User: The target is an RNA polymerase sigma factor of the sigma-70 family, from Sunxiuqinia.

Target sequence: MGHSDSDYLGDIFEKQFRDLYFYGMKLVPISELVKDTIQDLFTELCDQKQRPREIQNIEAYLFVSLRRELLRRVEKLRKNNSIEETPIESFVFSEEDFLVDKESGAAVSQQLIKCLDELTDRQREVILLRFKHEMEFSEIGKVLEMNVQSVRNLLFRALEKIRKKITLFRDGEVHDLEVFLFAIFRKR

Starting minibinder: MTEEEKEEAREEFRRQIKALFDRLFDMLGELRRRGEGPEAVARVLSEIREEFKEESRAYLDAL

Here is the predicted structure of the unmutated complex.
Amino acid sequence: MGHSDSDYLGDIFEKQFRDLYFYGMKLVPISELVKDTIQDLFTELCDQKQRPREIQNIEAYLFVSLRRELLRRVEKLRKNNSIEETPIESFVFSEEDFLVDKESGAAVSQQLIKCLDELTDRQREVILLRFKHEMEFSEIGKVLEMNVQSVRNLLFRALEKIRKKITLFRDGEVHDLEVFLFAIFRKR
Amino acid sequence: MTEEEKEEAREEFRRQIKALFDRLFDMLGELRRRGEGPEAVARVLSEIREEFKEESRAYLDAL
């Protein structure tokens, strides 16, 4: 029993750590805080009464837990340090987040980044969860504490903004923005 | 096992996990500085995975 659980947790750690760290840094770009929070999440998985295998959709569970705990820790830091009004820009994208196509390359990713900068934090977050982390709508709903229809509406509005601003889609040269977004995000 | 012994095991596990994470981030930082690709990152994660398995097994066995 214990050996099976440790193997399972090891597999989850290897599969999920990079995604959790990337997501955490996009939500709160404070490296030590994100590192400590992820460490605590995996420590708690070993220490809790519910066996890890009994958690349905452990991957979504970890994203939910990370988001909640990071936001809680940031709020504590603000109250303790009187930095309540310090803005934290979440989900800021850069060229390194995307694959570069040598033929059309940097121009398309630069247009995408500019467009993403004009979205709300929530719109950028749903884009990331859907296309970088490849989450289903129900999973995104759990992470964002939104019902599935609200997730769909949020994503639709974000996609419409992107479609209107990026030259390839605005001019009708590319028809499937979702396929494009799944392909352009760097996965590893 | 007494409650005190359980607490000591938990604290030891936390220390070992912290050391493991410190090594992970040090190794990833070095790979980034060298411009190493995703295959090197995967090897580091696999190595740390095995250490995590060993520490979690030791902790669970102590319970």

All structures and outcomes here are model predictions, and none is an experimental measurement.

What do the binder mutations F21W, S56P and D61E do?

Advisor: They are predicted to impair binding severely, leaving no reliable pose. In the parent, F21 on helix 1 nestles among the target's F13, K35, I38 and Q39, while S56 grazes the target and D61 has no steady partner. Tryptophan may crowd that site, or proline may disrupt helix 2.

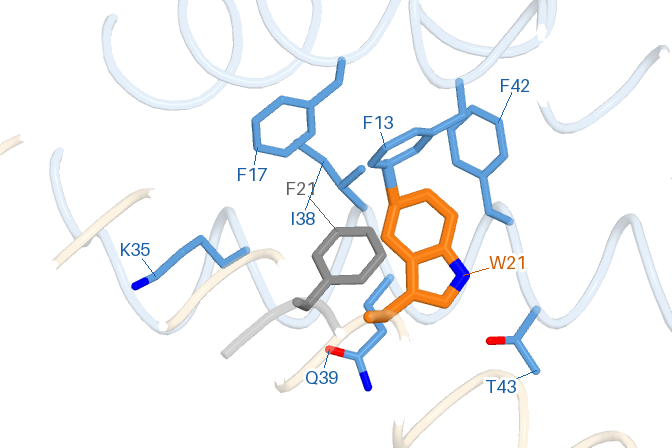
F21W near target F13, I38 and Q39, with the old side chain gray, the new one orange and target residues blue. These views use one predicted model apiece and draw its polar contacts as dashes; the text goes by what most predictions agree on, which may be fewer bonds.

User: What about F21N, R49K and R57L?

Advisor: This mutant is a far poorer predicted binder, with no dependable placement. Asparagine gives up F21's aromatic surface, and leucine cannot reproduce R57's salt bridge to target D7 or hydrogen bond to H3. K49 retains the charge that pairs with target D11 and E14, so it may be the mildest change.

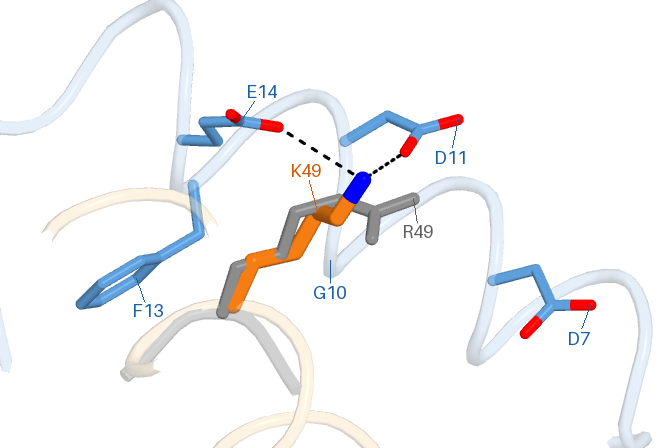
R49K beside target D11 and E14.

User: And R32F with V41A?

Advisor: The predicted effect is strongly negative, and the docking becomes uncertain. R32 has no steady partner in the parent and V41 only brushes target R18, so the contacts do not explain this.

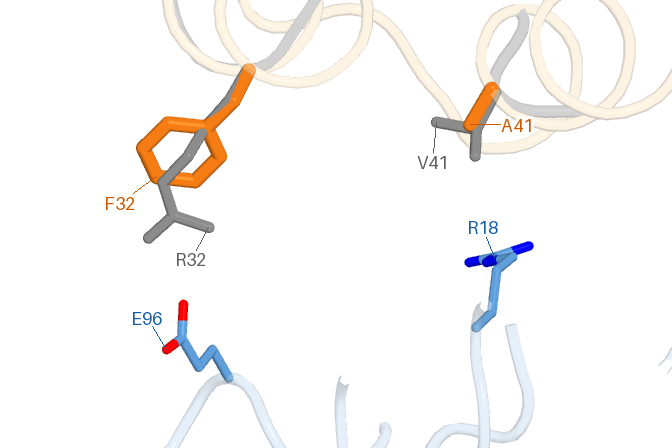
V41A and R32F overlaid on the parent's pose, with target R18 and E96.

User: How do F13L, R32W and R57N fare?

Advisor: They underperform badly in silico, without a credible complex. The binder's F13 lies against target T43 and C46, where leucine offers less surface, and N57 lacks the charge to pair with target D7. Either could matter, as could the bulky W32.

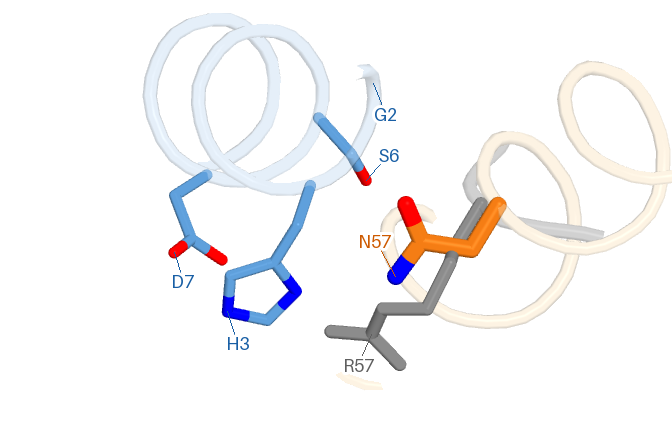
R57N near target H3 and D7.

User: What happens with K18L, F25M and Y59L?

Advisor: The calculation strongly disfavors them and settles on no pose. The parent's K18 touches target Q39, F25 meets F17, Y21 and K35, and Y59 touches C46 and hydrogen-bonds to D47. Losing two rings and a hydroxyl plausibly loosens the fit.

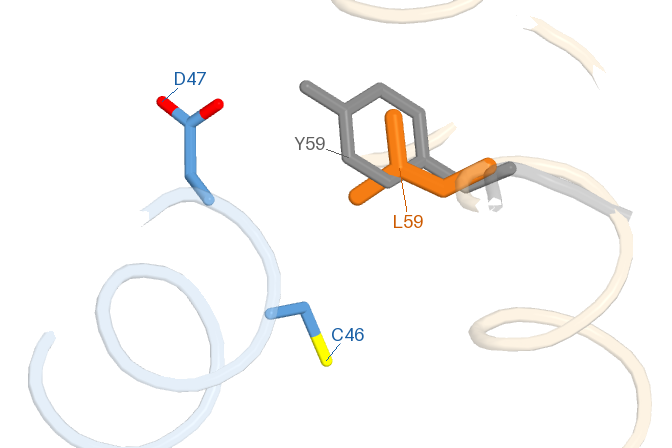
Y59L overlaid on the parent's pose, with target C46 and D47.

User: Suppose K18L comes with S46Y and R57H?

Advisor: Predicted binding is again much poorer, and the placement is unreliable. Tyrosine adds bulk where S46 just skims target E14. Histidine, short and mostly neutral, is probably a weak substitute for R57 opposite target D7.

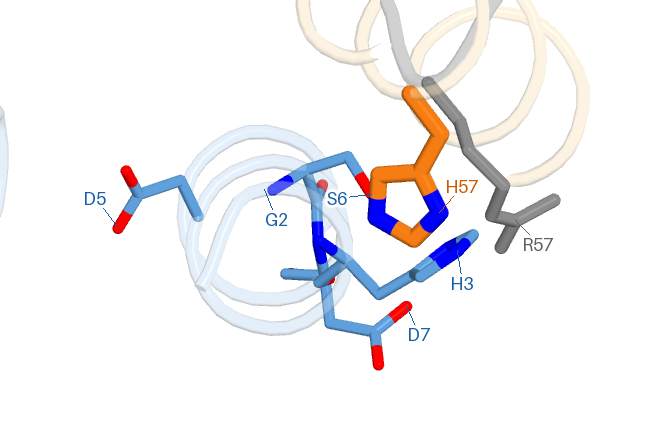
R57H overlaid on the parent's pose, near target H3 and D7.

User: What about F25W, I48A and S56R?

Advisor: These are predicted to improve binding, and the mutant becomes the parent. W25 presents a larger ring to the same target residues, F17, Y21 and K35, and A48 still touches target F13. Where S56 only grazed target S6 and C46, R56 lies along D5, S6, L9 and C46 and hydrogen-bonds to S6. That reach may help, though the three mutations are not separated.

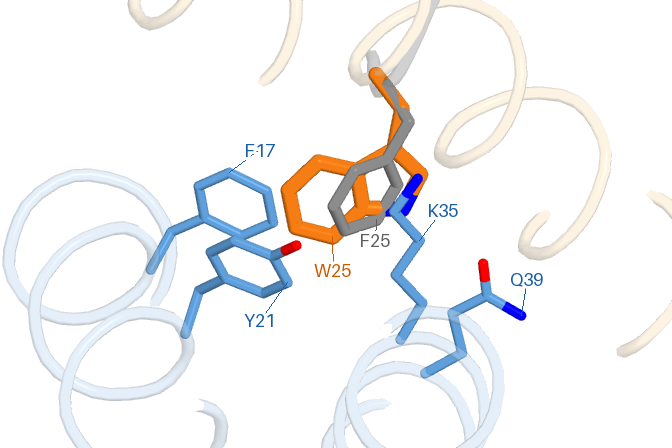
F25W against target F17, Y21 and K35.

User: How do L24A and R49Q affect that parent?

Advisor: Their predicted effect is sharply negative, with no trustworthy pose. Alanine shortens L24, which rests on target F13 and F17. Glutamine cannot form R49's salt bridges to target D11 and E14, so both hydrophobic and charged contacts probably suffer.

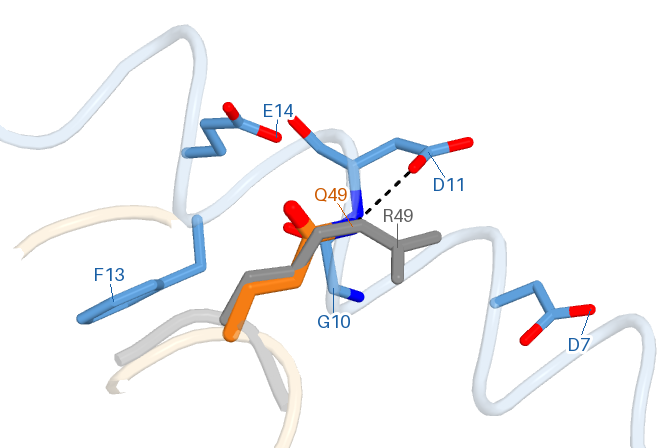
R49Q near target D11 and E14.

User: And L45R, R49N and L60I?

Advisor: The mutant underperforms heavily in silico and cannot be placed with confidence. L45 lies against target R18, so arginine there could bring like charges together. N49 gives up the salt bridges to target D11 and E14, while L60 has no steady contact to lose.

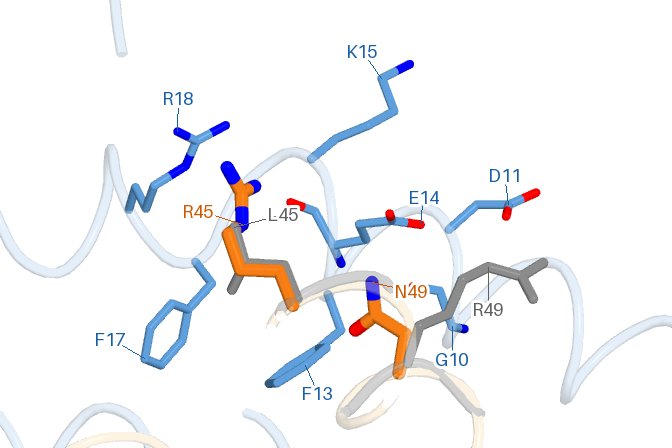
R49N and L45R overlaid on the parent's pose, near target D11, E14 and R18.

User: What do L31V and A42D do?

Advisor: They give a far better predicted binder, which is the new parent. A42 hardly reached target E14, whereas D42 forms salt bridges with target R18 and R188. The binder's P38 also gains contacts with both arginines, although F21 loses target I38. Position 31 has no steady contact before or after, so charge pairing is the likelier cause, though D42 is not tested alone.

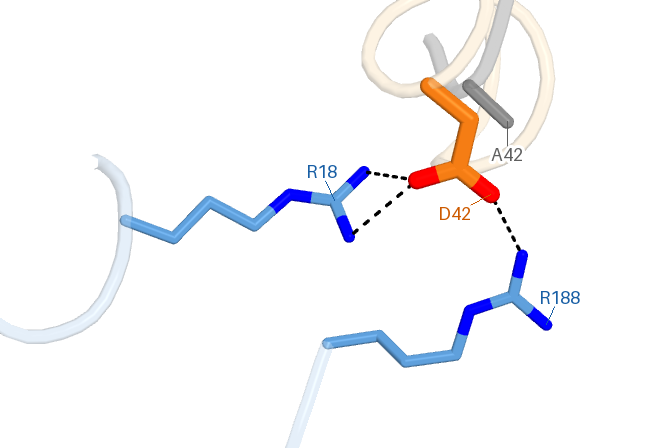
A42D with target R18 and R188.

User: What about R49L with F52E?

Advisor: The pair is strongly disfavored by the calculation, and no convincing pose emerges. Leucine removes the charge facing target D11 and E14. Glutamate puts a charge where F52 sits among target L9, G10, F42 and C46, a nonpolar patch likely to resist it.

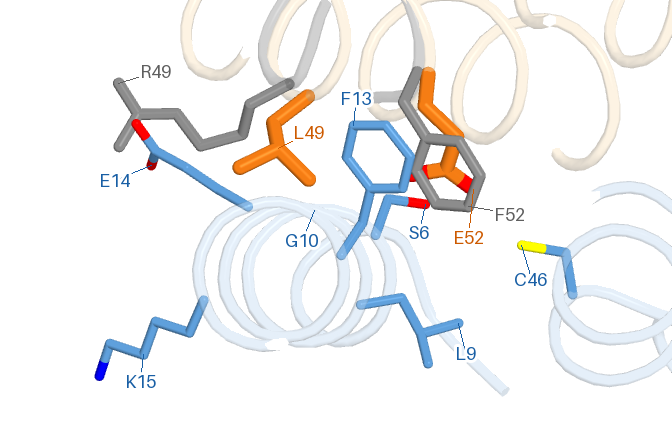
R49L and F52E overlaid on the parent's pose, near target L9, E14 and C46.

User: And F52Y, Y59L and L60Q?

Advisor: These are predicted to impair binding greatly, leaving the arrangement unresolved. Y52 keeps the ring, but its hydroxyl may fit poorly in that nonpolar patch. The parent's Y59 and L60 touch target D47 and Q48, so changes there could also be responsible.

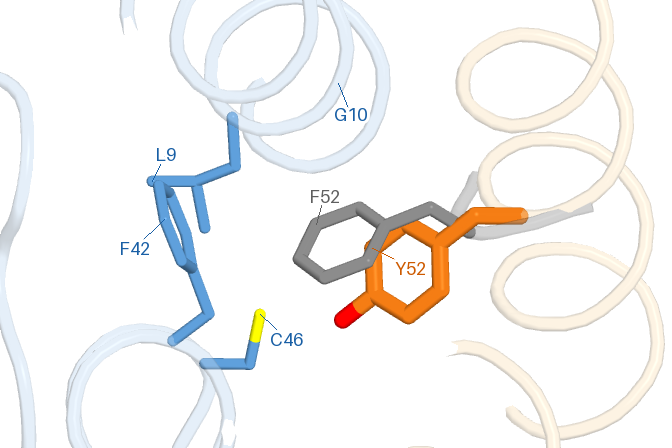
F52Y overlaid on the parent's pose, with target L9, G10, F42 and C46.

User: How does L45M with R49K fare?

Advisor: It outperforms the parent in silico and replaces it. M45 keeps leucine's contacts with target F17 and R18 and adds E14. K49 preserves both salt bridges, to target D11 and E14, suggesting that either positive side chain can serve and that the earlier R49K mutant suffered from its other mutations.

Elsewhere, F21 regains target I38 and R56 hydrogen-bonds to the backbone of target G2. However, L28 loses target F17, and D42 and P38 lose their polar links to target R18.

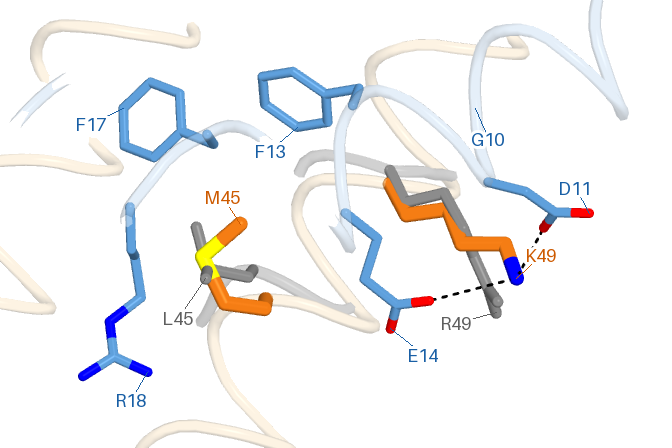
R49K and L45M near target D11, E14, F17 and R18.

User: What happens with R10H and R56K?

Advisor: The predicted effect is large and negative. H10 trades a salt bridge with target D47 for a hydrogen bond. K56 keeps its contacts with target S6, L9 and C46 but loses the hydrogen bonds to G2 and S6, while R57 gains one to target H3. Arginine's branched tip may matter at 56, though H10 could account for the drop.

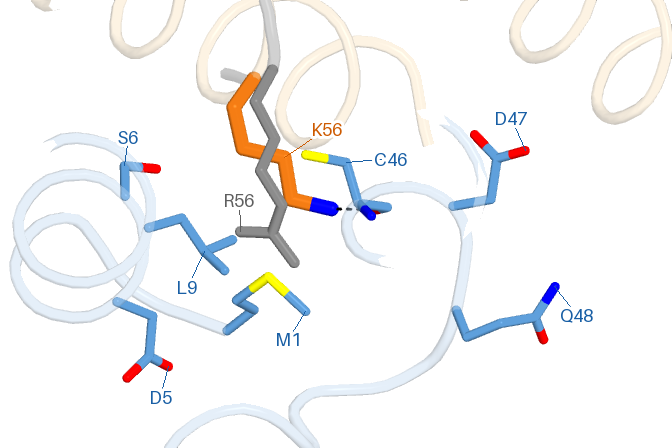
R56K near target S6, L9 and C46.

User: And K18R with R56E?

Advisor: That makes a much poorer predicted binder. The binder's new R18 only skims target Q39, which lysine lay against. E56 still touches target S6 and L9 but loses C46 and all of arginine's hydrogen bonds, and the nearby R57 loses its salt bridge to target D7. A negative charge probably suits this acidic region poorly.

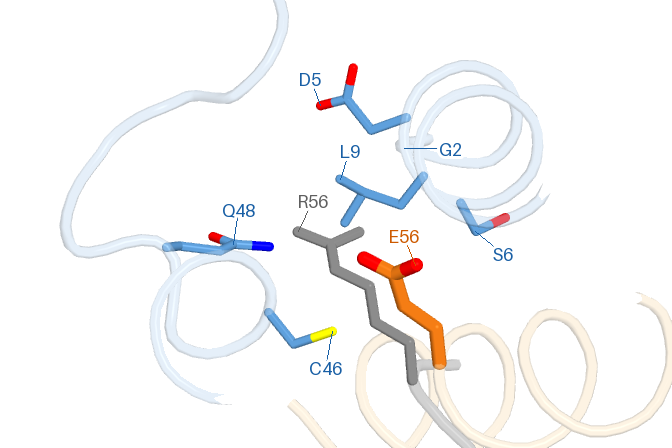
R56E near target D5, S6, L9 and C46.

User: What about E7R and R32E?

Advisor: Predicted binding is essentially unchanged, so the parent stays. Binder position 7 has no steady contact either way. E32 loses the salt bridge that R32 makes with target E96 in this parent, suggesting that the link contributes little.

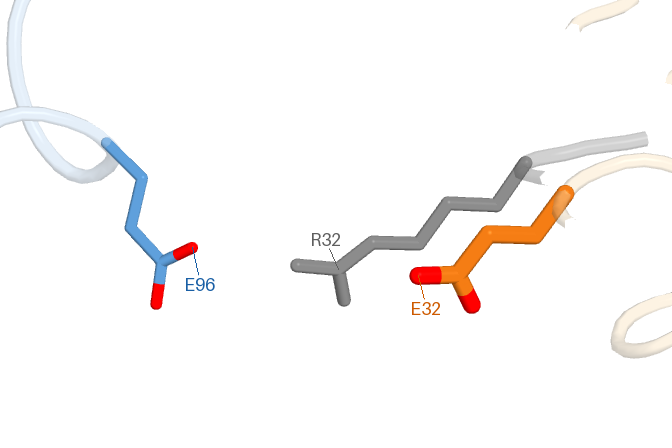
R32E with target E96.

User: How do K18F, L24V and A48S fare?

Advisor: The calculation disfavors them heavily and yields no reliable complex. F18 puts a ring beside the polar target Q39, V24 has less reach toward target F13 and F17, and S48 brings a hydroxyl against target F13. Any of these could spoil the fit.

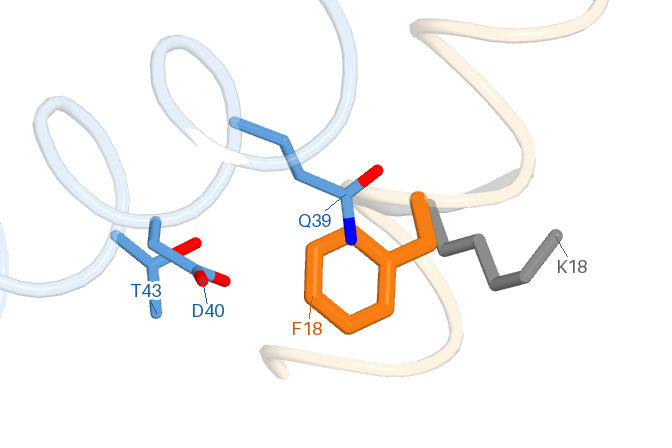
K18F overlaid on the parent's pose, with target Q39, D40 and T43.

User: Which design is best overall, and what does this target want?

Advisor: The best carries F25W, L31V, A42D, L45M, I48A, R49K and S56R. It is a far better predicted binder than the start, with a confidently modelled interface.

Final sequence: MTEEEKEEAREEFRRQIKALFDRLWDMLGEVRRRGEGPEAVDRVMSEAKEEFKEERRAYLDAL

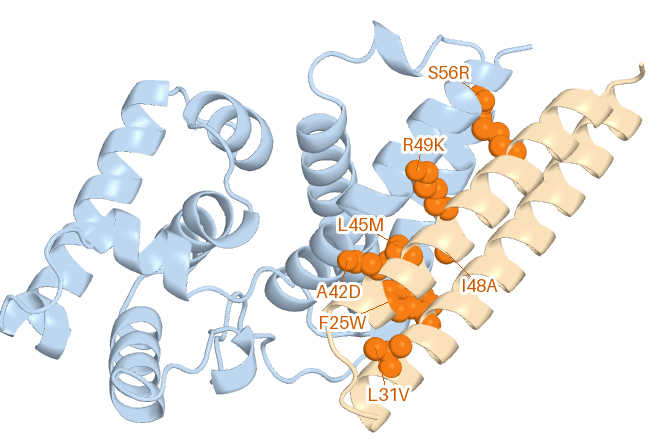
The final complex, with the target pale blue, the binder pale orange and side chains that differ from the start as orange spheres.

The predictions favor a hydrophobic center. The binder's F21, L24, W25, M45, A48 and F52 cover the surface around target L9, F13, F17, Y21, I38 and F42, while the binder's F13 meets T43 and C46.

Around it, they favor complementary charges: lysine or arginine at 49 for target D11 and E14, K53 and R57 for D7, R10 for D47, and D42 for R188. Arginine at 56 supplies hydrogen bonds to target G2, S6 and C46.

Mutations come in groups, so individual roles remain inferences. The calculation disfavors mutants that neutralize 49 or 57, replace R56, F21, K18 or Y59, shrink L24, add polarity at 52 or put proline in helix 2.